# Minibinder Variants against a TPM Domain Protein from Sphingobacterium

The target is a TPM domain-containing protein from Sphingobacterium, and the chain used here may be only one domain of it. The binder is a minibinder of 88 residues built from helices. Every structure and every binding outcome below was computed; nothing was measured at the bench.

Target sequence: MDIFSTEEQDRIVHAISVAEAKTSGEIRLVIDKKLKASSAMEAAVAYFEKLEMHKTGLNNGVLIYMAMDDHEFAMIGDRGLDTKLEANFWDETRELMISFFRRDDIVQGLIEGIHHIGDQLQRYFPRGVDDVNELPNDIYFGNLHERPVKKGHE

Starting design: SLEEDIEELRELAEELEKEGPGSQLVQLAKALLEGIEKMDPSKIDFYKKMIDVIKLYIEDIENPSRKEIAERFLEVAERFIERLKEAQ

Co-folded model of the target and the binder:
């Protein structure tokens, strides 16, 4: 992984695994080196469609996108989750993560955002027996945590 | 004109926010508008993808007035994209 050390990747993958263990929802982190879209949200939407994040059975997928060189990021929560959240949840989560990013602690900012999202996913979509085949996606995120799949932003 | 479309989108986004500030729909609509305001034809594929995703959130709107506003927002955004392509 060119952007994060092995130890940093392990911390992020662990945070995703912990959050997903509590929920039937899915969390995906997509990292680009450089932003090619007009905004991080536009890039996040492109990855959301590419990774078919809207195709979970409960519409409870969450994508976190970050463009490292541009210092921009965005989050997309699918309709199943978004309709249940307090109105200010996304803004509060963004401010939490930014507080770490301003201190140049990118990894911890991602981890805190993942925990915050995971808590809401657990609240509304607690893990159940119907999660069996979705668990490999958690491991799959760990294997792809440092490589955007399409466009690559090489 | 392209500028008139942008102003209409701003007004529609403001109406959407009044009934659901902070929602994912509003954040997506604002992000699309931000991109559109740059008037960059090379980003049209991104604008179209944004529209496709926003459509998913519109399907679940229960309030008919809010749904009409959101559908109009997409109609104007699509019209903007058509005009942007022609202005090339």

## The site and the starting interface

The site on the target combines several surfaces. A loop at Lys36 to Ser39 leads into a helix carrying Met41, Glu42, Val45, Ala46 and Glu49. Beside it lie Met75, Ile76 and Gly77 on a strand, then Asp78, Arg79 and Asp82. Trp90, Asp91 and Arg94 sit on another helix. The site is therefore greasy in places, with acidic and basic side chains around the grease.

The starting binder met this surface with its second and third helices. On helix 2, Gln24 lay against Ile76 and Asp82 and hydrogen-bonded to the backbone of Gly77, while Leu28 and Ala31 covered Met41. On helix 3, Phe46, Met50 and Val53 lined the target's Met41 to Glu49 helix, and Tyr57 and Glu59 reached the Arg79 region. Each variant below was compared with the parent, meaning the best design up to that point.

## Leu28Tyr + Gly35Asp

This variant changed two helix 2 positions, Leu28 to Tyr and Gly35 to Asp. It ranked about level with the parent, which was kept. Leu28 had rested on the target's Met41; Tyr28 covered Met41, Val45 and Ile76. Gly35 had only grazed Ser38 and Glu42, whereas Asp35 hydrogen-bonded to Ser38 but brought a negative charge near Glu42. That repulsion may have offset some of the added contact. Phe46 also lost its contact with Ala37.

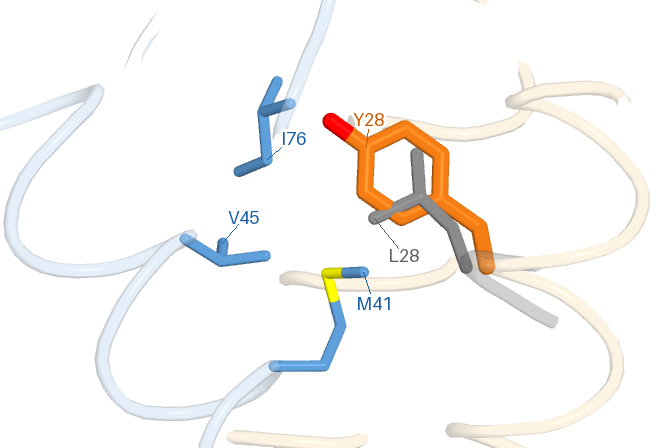
Close-up of Leu28Tyr with target residues Met41, Val45 and Ile76; the old side chain is gray, the new one orange and the target's residues blue. Only one of the repeated predictions is pictured each time, with dashes for its possible hydrogen bonds; only those that persist from model to model count as bonds in the text.

## Gln24Asn + Leu56Arg

Here Gln24, at the start of helix 2, became Asn, and Leu56 on helix 3 became Arg. The prediction put the variant roughly even with the parent, so the parent stayed. Asn24 kept the hydrogen bond to the Gly77 backbone and added others to Asp82 and Trp90. Arg56 formed a salt bridge with Glu49, as opposite charges allow, and still lay against His54. Elsewhere, Phe46 came away from Ala37 and Lys43 lost its hydrogen bond to the Lys36 backbone, which may be why the new polar contacts brought no net gain.

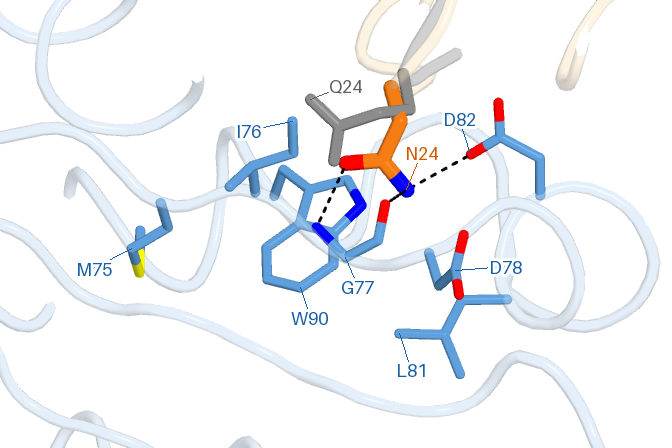
Close-up of Gln24Asn with target residues Met75, Ile76, Gly77, Asp78, Leu81, Asp82 and Trp90.

## Leu25Gln + Gln27Tyr

Two near neighbors on helix 2 were exchanged, Leu25 for Gln and Gln27 for Tyr. The variant came out far behind in the prediction, and the parent was retained. In the parent, Leu25 had slight contact with Asp82, and Gln27 with Met41, Trp90 and Asp91. The new complex was not placed reliably enough for its contacts to be read, so they cannot explain the drop. Tyr is bulkier than Gln and may have crowded the site, but the two mutations were not separated.

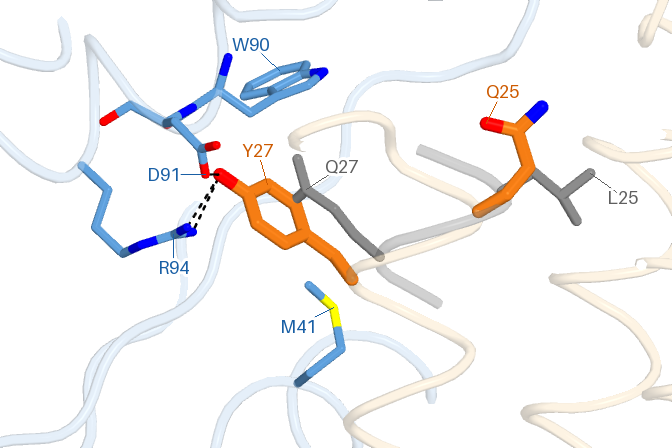
Close-up of Gln27Tyr and Leu25Gln with target residues Met41, Trp90, Asp91 and Arg94.

## Lys43Tyr + Tyr57His

Both mutations fell on helix 3: Lys43 became Tyr and Tyr57 became His. This variant ranked far better than the parent and replaced it. Lys43 had hydrogen-bonded to the Lys36 backbone; Tyr43 instead lay across Ala37 and Ser38. His57 kept Tyr57's hydrogen bond to the Gly77 backbone and its contacts with Asp78 and Arg79, and added a hydrogen bond to Asp82. Those new contacts probably helped, although the Asp60 salt bridge with Arg79 was lost. How much each mutation contributed is unknown.

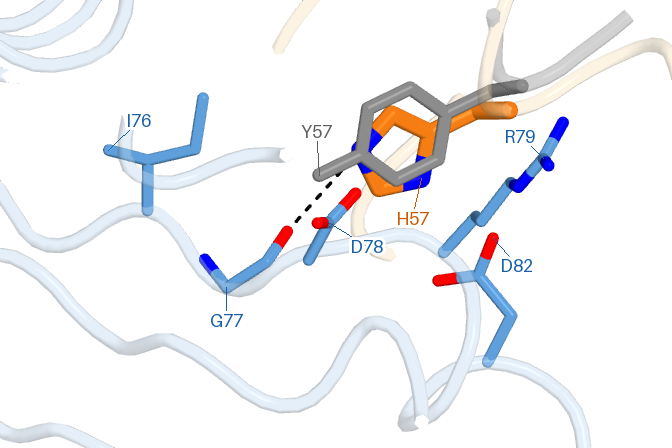
Close-up of Tyr57His with target residues Ile76, Gly77, Asp78, Arg79 and Asp82.

## Ser23Lys + Gln24Arg

Ser23, in the loop before helix 2, was changed to Lys, and Gln24 beside it to Arg. Ranked against the new parent, the variant was far worse and was not carried forward. Ser23 had been only marginally close to Ala87, while Gln24 lay against Ile76 and Trp90 and hydrogen-bonded to the Gly77 backbone. No trustworthy placement emerged for the variant. Two long, positively charged side chains may have been hard to fit here, but the model cannot show which one mattered.

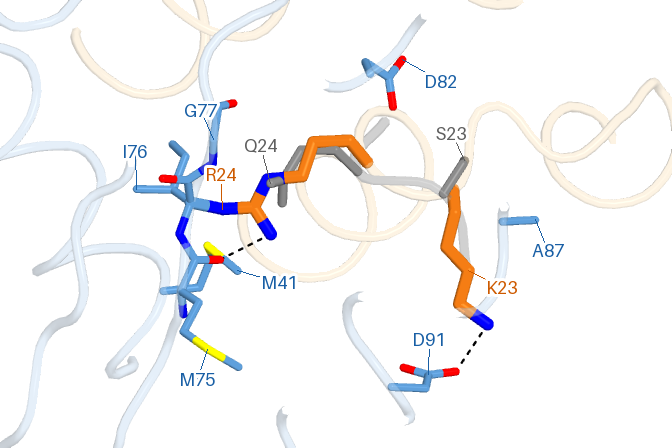
Close-up of Gln24Arg and Ser23Lys with target residues Met41, Met75, Ile76, Gly77, Asp82, Ala87 and Asp91.

## Leu56Ile + Glu59Asp

On helix 3, Leu56 was replaced by Ile and Glu59 by Asp. In the prediction the variant came out behind, leaving the parent in place. Ile56 made firmer contact with Arg79 than Leu56 had. Glu59, however, had held a salt bridge with Arg79, and Asp59 kept only a faint contact. Asp carries the same charge on a shorter side chain, so reach is a likely reason for that loss. His57 also came away from Arg79.

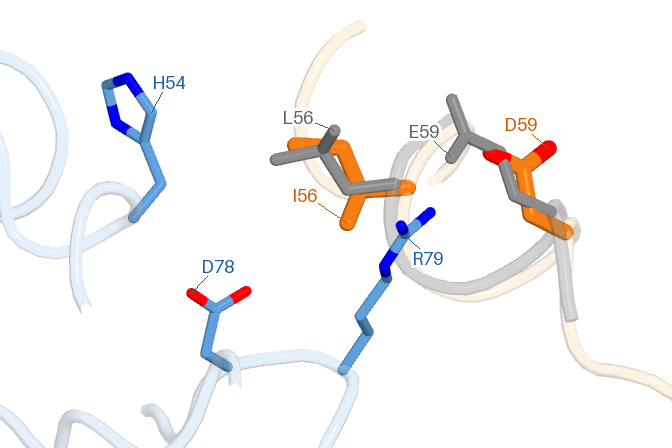
Close-up of Leu56Ile and Glu59Asp with target residues His54, Asp78 and Arg79.

## Leu12Ala + Tyr43Phe

This variant paired Leu12Ala on helix 1 with Tyr43Phe on helix 3. It ranked about the same as the parent, which remained the reference. Position 12 had no steady contact with the target before or after. Phe43 lay on Ala37 and Ser38 just as Tyr43 had, which suggests that the aromatic ring, more than the hydroxyl, supplies this contact. Gln27 lost a hydrogen bond to Arg94, with no clear effect on rank.

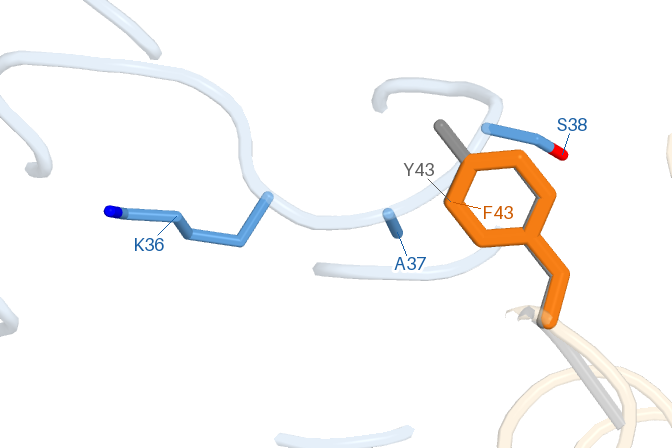
Close-up of Tyr43Phe with target residues Lys36, Ala37 and Ser38.

## Phe46Tyr + Tyr47Gln

Adjacent aromatics on helix 3 were changed, Phe46 to Tyr and Tyr47 to Gln. The variant ranked better than its parent and became the new one. Tyr46 touched the same target residues as Phe46 had: Lys36, Ala37, Glu42 and Ala46. Tyr47 had lain against Glu42, and Gln47 kept only a light contact there. The listed contacts therefore do not explain the gain, and neither mutation can claim it alone.

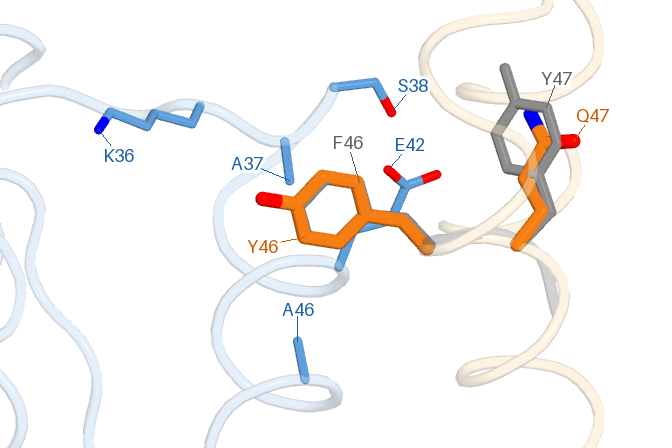
Close-up of Phe46Tyr and Tyr47Gln with target residues Lys36, Ala37, Ser38, Glu42 and Ala46.

## Gln24Tyr + His57Asn

Gln24 on helix 2 became Tyr, and His57 on helix 3 became Asn. Far behind the parent in the prediction, the variant was set aside. Tyr24 still covered Ile76 and reached Asp78 and Arg79, but the side-chain hydrogen bond to the Gly77 backbone was gone. Asn57 lost His57's hydrogen bonds to the Gly77 backbone and Asp82. Losing polar contacts from both positions probably hurt. Gln27 also gave up its hydrogen bonds to Asp91 and Arg94.

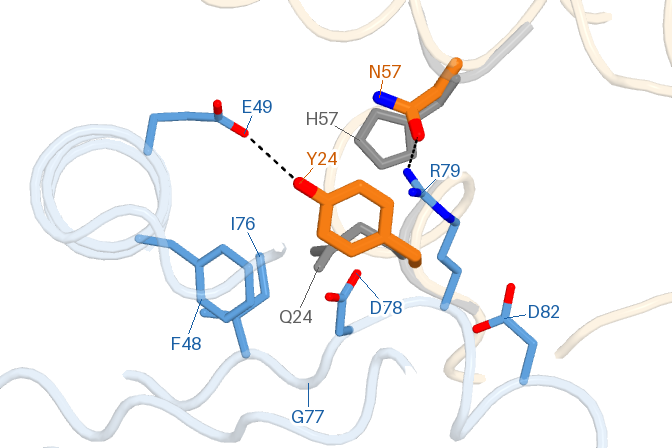
Close-up of Gln24Tyr and His57Asn, with the old binder laid onto the new pose and target residues Phe48, Glu49, Ile76, Gly77, Asp78, Arg79 and Asp82.

## Gln24Asp + Tyr46Phe

This variant combined Gln24Asp on helix 2 with Tyr46Phe on helix 3. It ranked far worse, and the parent stood. Phe46 kept every listed contact of Tyr46. Asp24, by contrast, lost the contacts with Ile76 and Trp90 and the hydrogen bond to the Gly77 backbone, and it sat near the target's Asp82. Repulsion between those like charges is a plausible cause, though the paired mutation leaves some doubt. His57 lost its own bond to the Gly77 backbone as well.

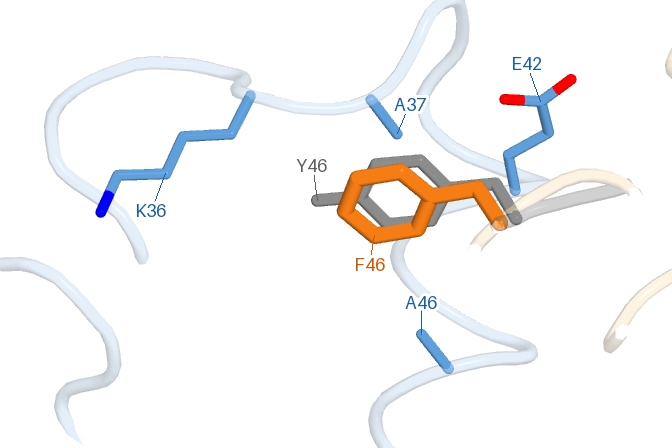
Close-up of Tyr46Phe with target residues Lys36, Ala37, Glu42 and Ala46.

## Gly22Ala + Ala31Leu

Gly22, in the loop before helix 2, became Ala, and Ala31 within that helix became Leu. The variant came out far behind the parent and was dropped. Gly22 had sat at the fringe of Ala87, Trp90 and Asp91, while Ala31 lay directly on Met41. The modelled complex was too uncertain to reveal the new contacts. Both replacements add bulk, so crowding is possible but unproven.

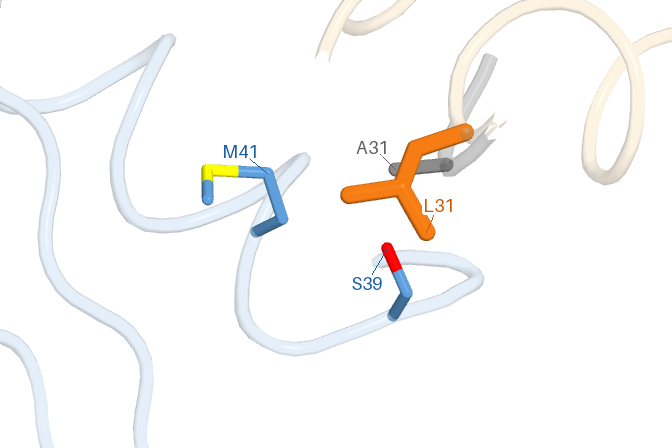
Close-up of Ala31Leu with target residues Ser39 and Met41.

## Gln27Glu + Val53Leu

Gln27 on helix 2 was changed to Glu, and Val53 on helix 3 to Leu. The result ranked worse, so the parent was kept. Gln27 had hydrogen-bonded to Asp91 and Arg94. Glu27 gained a salt bridge with Arg94 but placed its negative charge near Asp91, a likely cost. Leu53 held Val45 and added Ile76. Meanwhile, His57 lost its hydrogen bond to the Gly77 backbone and its contact with Asp78.

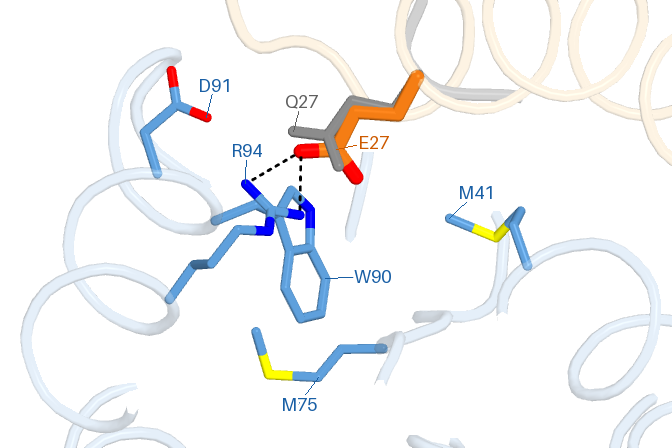
Close-up of Gln27Glu with target residues Met41, Met75, Trp90, Asp91 and Arg94.

## Met50Gln + Leu56Met

Two helix 3 side chains were altered, Met50 to Gln and Leu56 to Met. The variant came out behind in the prediction, and the parent was unchanged. Met50 had covered Met41, Glu42 and Val45; Gln50 kept the last two but lost Met41. A polar side chain is a poorer match for greasy Met41, which may account for part of the drop. Met56 lay more firmly on His54 than Leu56 had, without rescuing the rank.

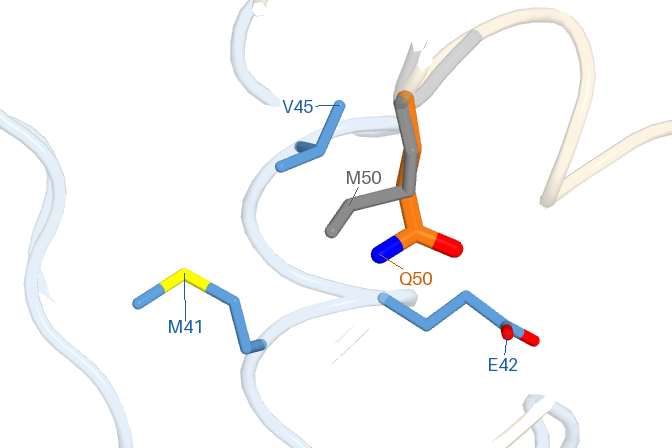
Close-up of Met50Gln with target residues Met41, Glu42 and Val45.

## Gln27Glu + His57Arg

Gln27Glu on helix 2 was tested again, now with His57Arg on helix 3. The variant and the parent ranked about equal, and the parent was retained. Glu27 again formed a salt bridge with Arg94 and this time lay on Met41. Arg57 kept the hydrogen bond to the Gly77 backbone and formed a salt bridge with Asp82, as its positive charge would favor. Position 57 thus kept its main polar partners, which may explain why little was lost.

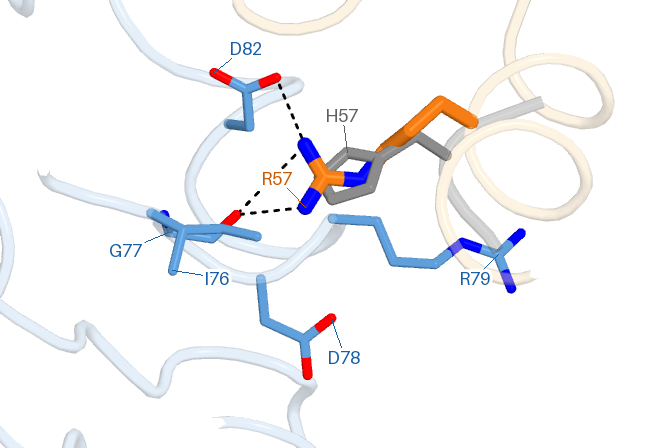
Close-up of His57Arg with target residues Ile76, Gly77, Asp78, Arg79 and Asp82.

## Val53Phe + Glu59Ile

On helix 3, Val53 became Phe and Glu59 became Ile. There was no clear change in rank, and the parent stayed. Phe53 spread from Val45 to Phe48, His54 and Ile76. Ile59 lay against Arg79 but, being uncharged, could not keep Glu59's salt bridge. Asp60 formed one with Arg79 instead, which may have softened the loss.

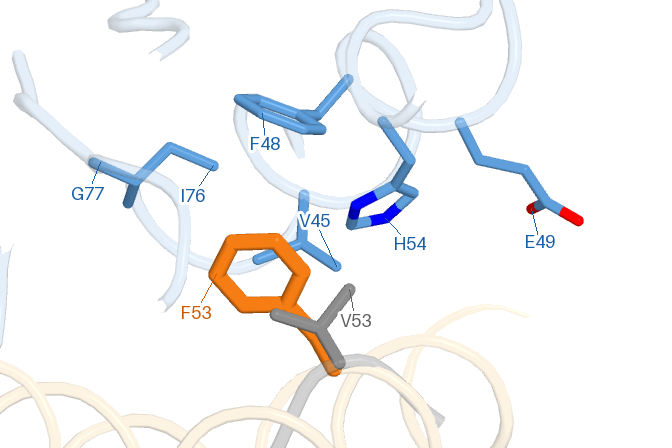
Close-up of Val53Phe with target residues Val45, Phe48, Glu49, His54, Ile76 and Gly77.

## Leu56Phe + His57Asn

Neighboring helix 3 residues were changed, Leu56 to Phe and His57 to Asn. The variant ranked worse than the parent and was not adopted. Phe56 had only a passing contact with Arg79, no better than Leu56. Asn57 again lost the hydrogen bonds to the Gly77 backbone and Asp82, the likelier source of the drop. A new salt bridge between Asp60 and Arg79 did not make up for it.

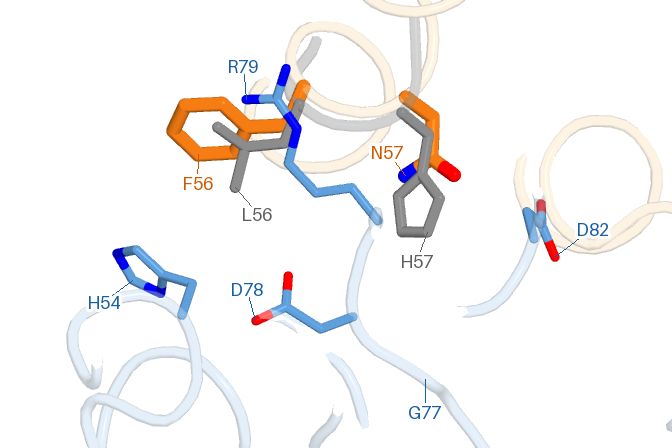
Close-up of His57Asn and Leu56Phe with target residues His54, Gly77, Asp78, Arg79 and Asp82.

## Gln24Val + Gln47Arg

Gln24 on helix 2 became Val, and Gln47 on helix 3 became Arg. In the prediction this variant fell far behind, so the parent was kept. Arg47 gained a salt bridge with Glu42 and a hydrogen bond to Ser38. Val24 still lay on Trp90, but its nonpolar side chain could not replace Gln24's hydrogen bond to the Gly77 backbone, a plausible reason for the drop. Gln27 also lost its bonds to Asp91 and Arg94, and Met50 lost Met41.

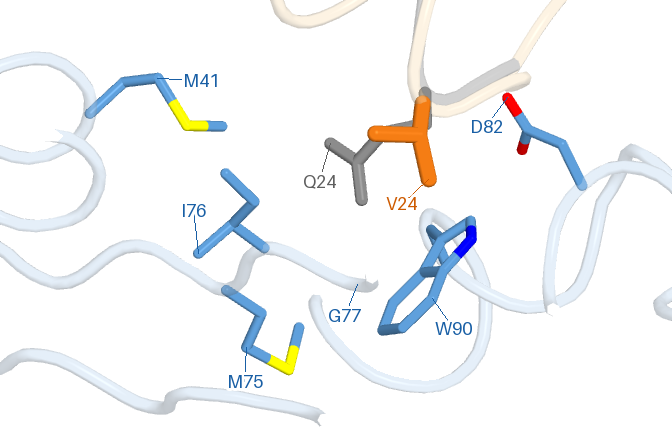
Close-up of Gln24Val with target residues Met41, Met75, Ile76, Gly77, Asp82 and Trp90.

## The overall result

The best design carried Lys43Tyr + Tyr57His and then Phe46Tyr + Tyr47Gln. It ranked far better than the starting design, with a confidently predicted interface.

Final design: SLEEDIEELRELAEELEKEGPGSQLVQLAKALLEGIEKMDPSYIDYQKKMIDVIKLHIEDIENPSRKEIAERFLEVAERFIERLKEAQ

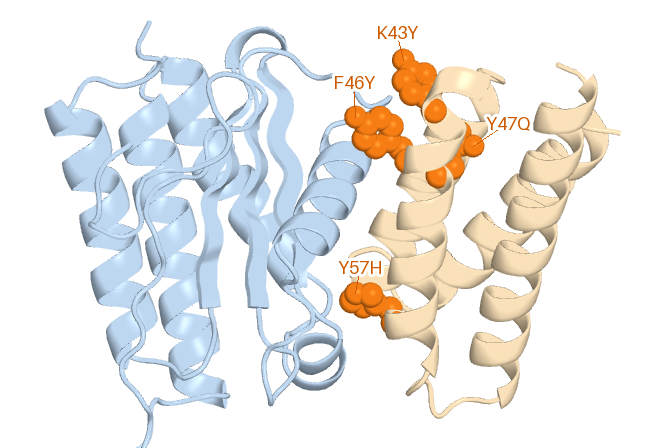
The whole final complex, with the target in pale blue, the binder in pale orange and the side chains that differ from the start as orange spheres.

## What this target wants from a binder

The predictions favor a polar side chain at binder position 24 that can hydrogen-bond to the Gly77 backbone while lying near Ile76 and Trp90. Gln did this best. Asn held level in the starting background, whereas Arg, Tyr, Asp and Val all appeared in variants that ranked far worse. Each had a different partner mutation, so the pattern is suggestive rather than proven.

Position 57 also favored a polar reach to the Gly77 backbone and Asp82. His was in the best design and Arg kept pace, while Asn lost these contacts and fell behind in both pairings. At position 27, Gln bridged Asp91 and Arg94; Glu was tolerated in one pairing but not the other, and Tyr came with a large drop.

Along the Lys36 to Ala46 stretch, the predictions favored aromatic side chains at positions 43 and 46. Phe matched Tyr at 43, while the value of the hydroxyl at 46 remains unclear. Met at 50 suited greasy Met41 and Val45, and Val at 53 was sufficient, since larger side chains there brought no gain. Leu28 and the small Ala31 covered Met41; Tyr was tolerated at 28, but the variant with Leu at 31 fell far behind.

Near Arg79, an acid with the reach of Glu at 59 looked useful, though not strictly required. No replacement at 56 improved the rank. The main things to avoid are a negative charge facing Asp82, the loss of polar contact with the Gly77 backbone, and added bulk around positions 22 and 31. Binder Asp52 sits near the target's Glu49 and was never varied, so a neutral or basic residue there remains an open test.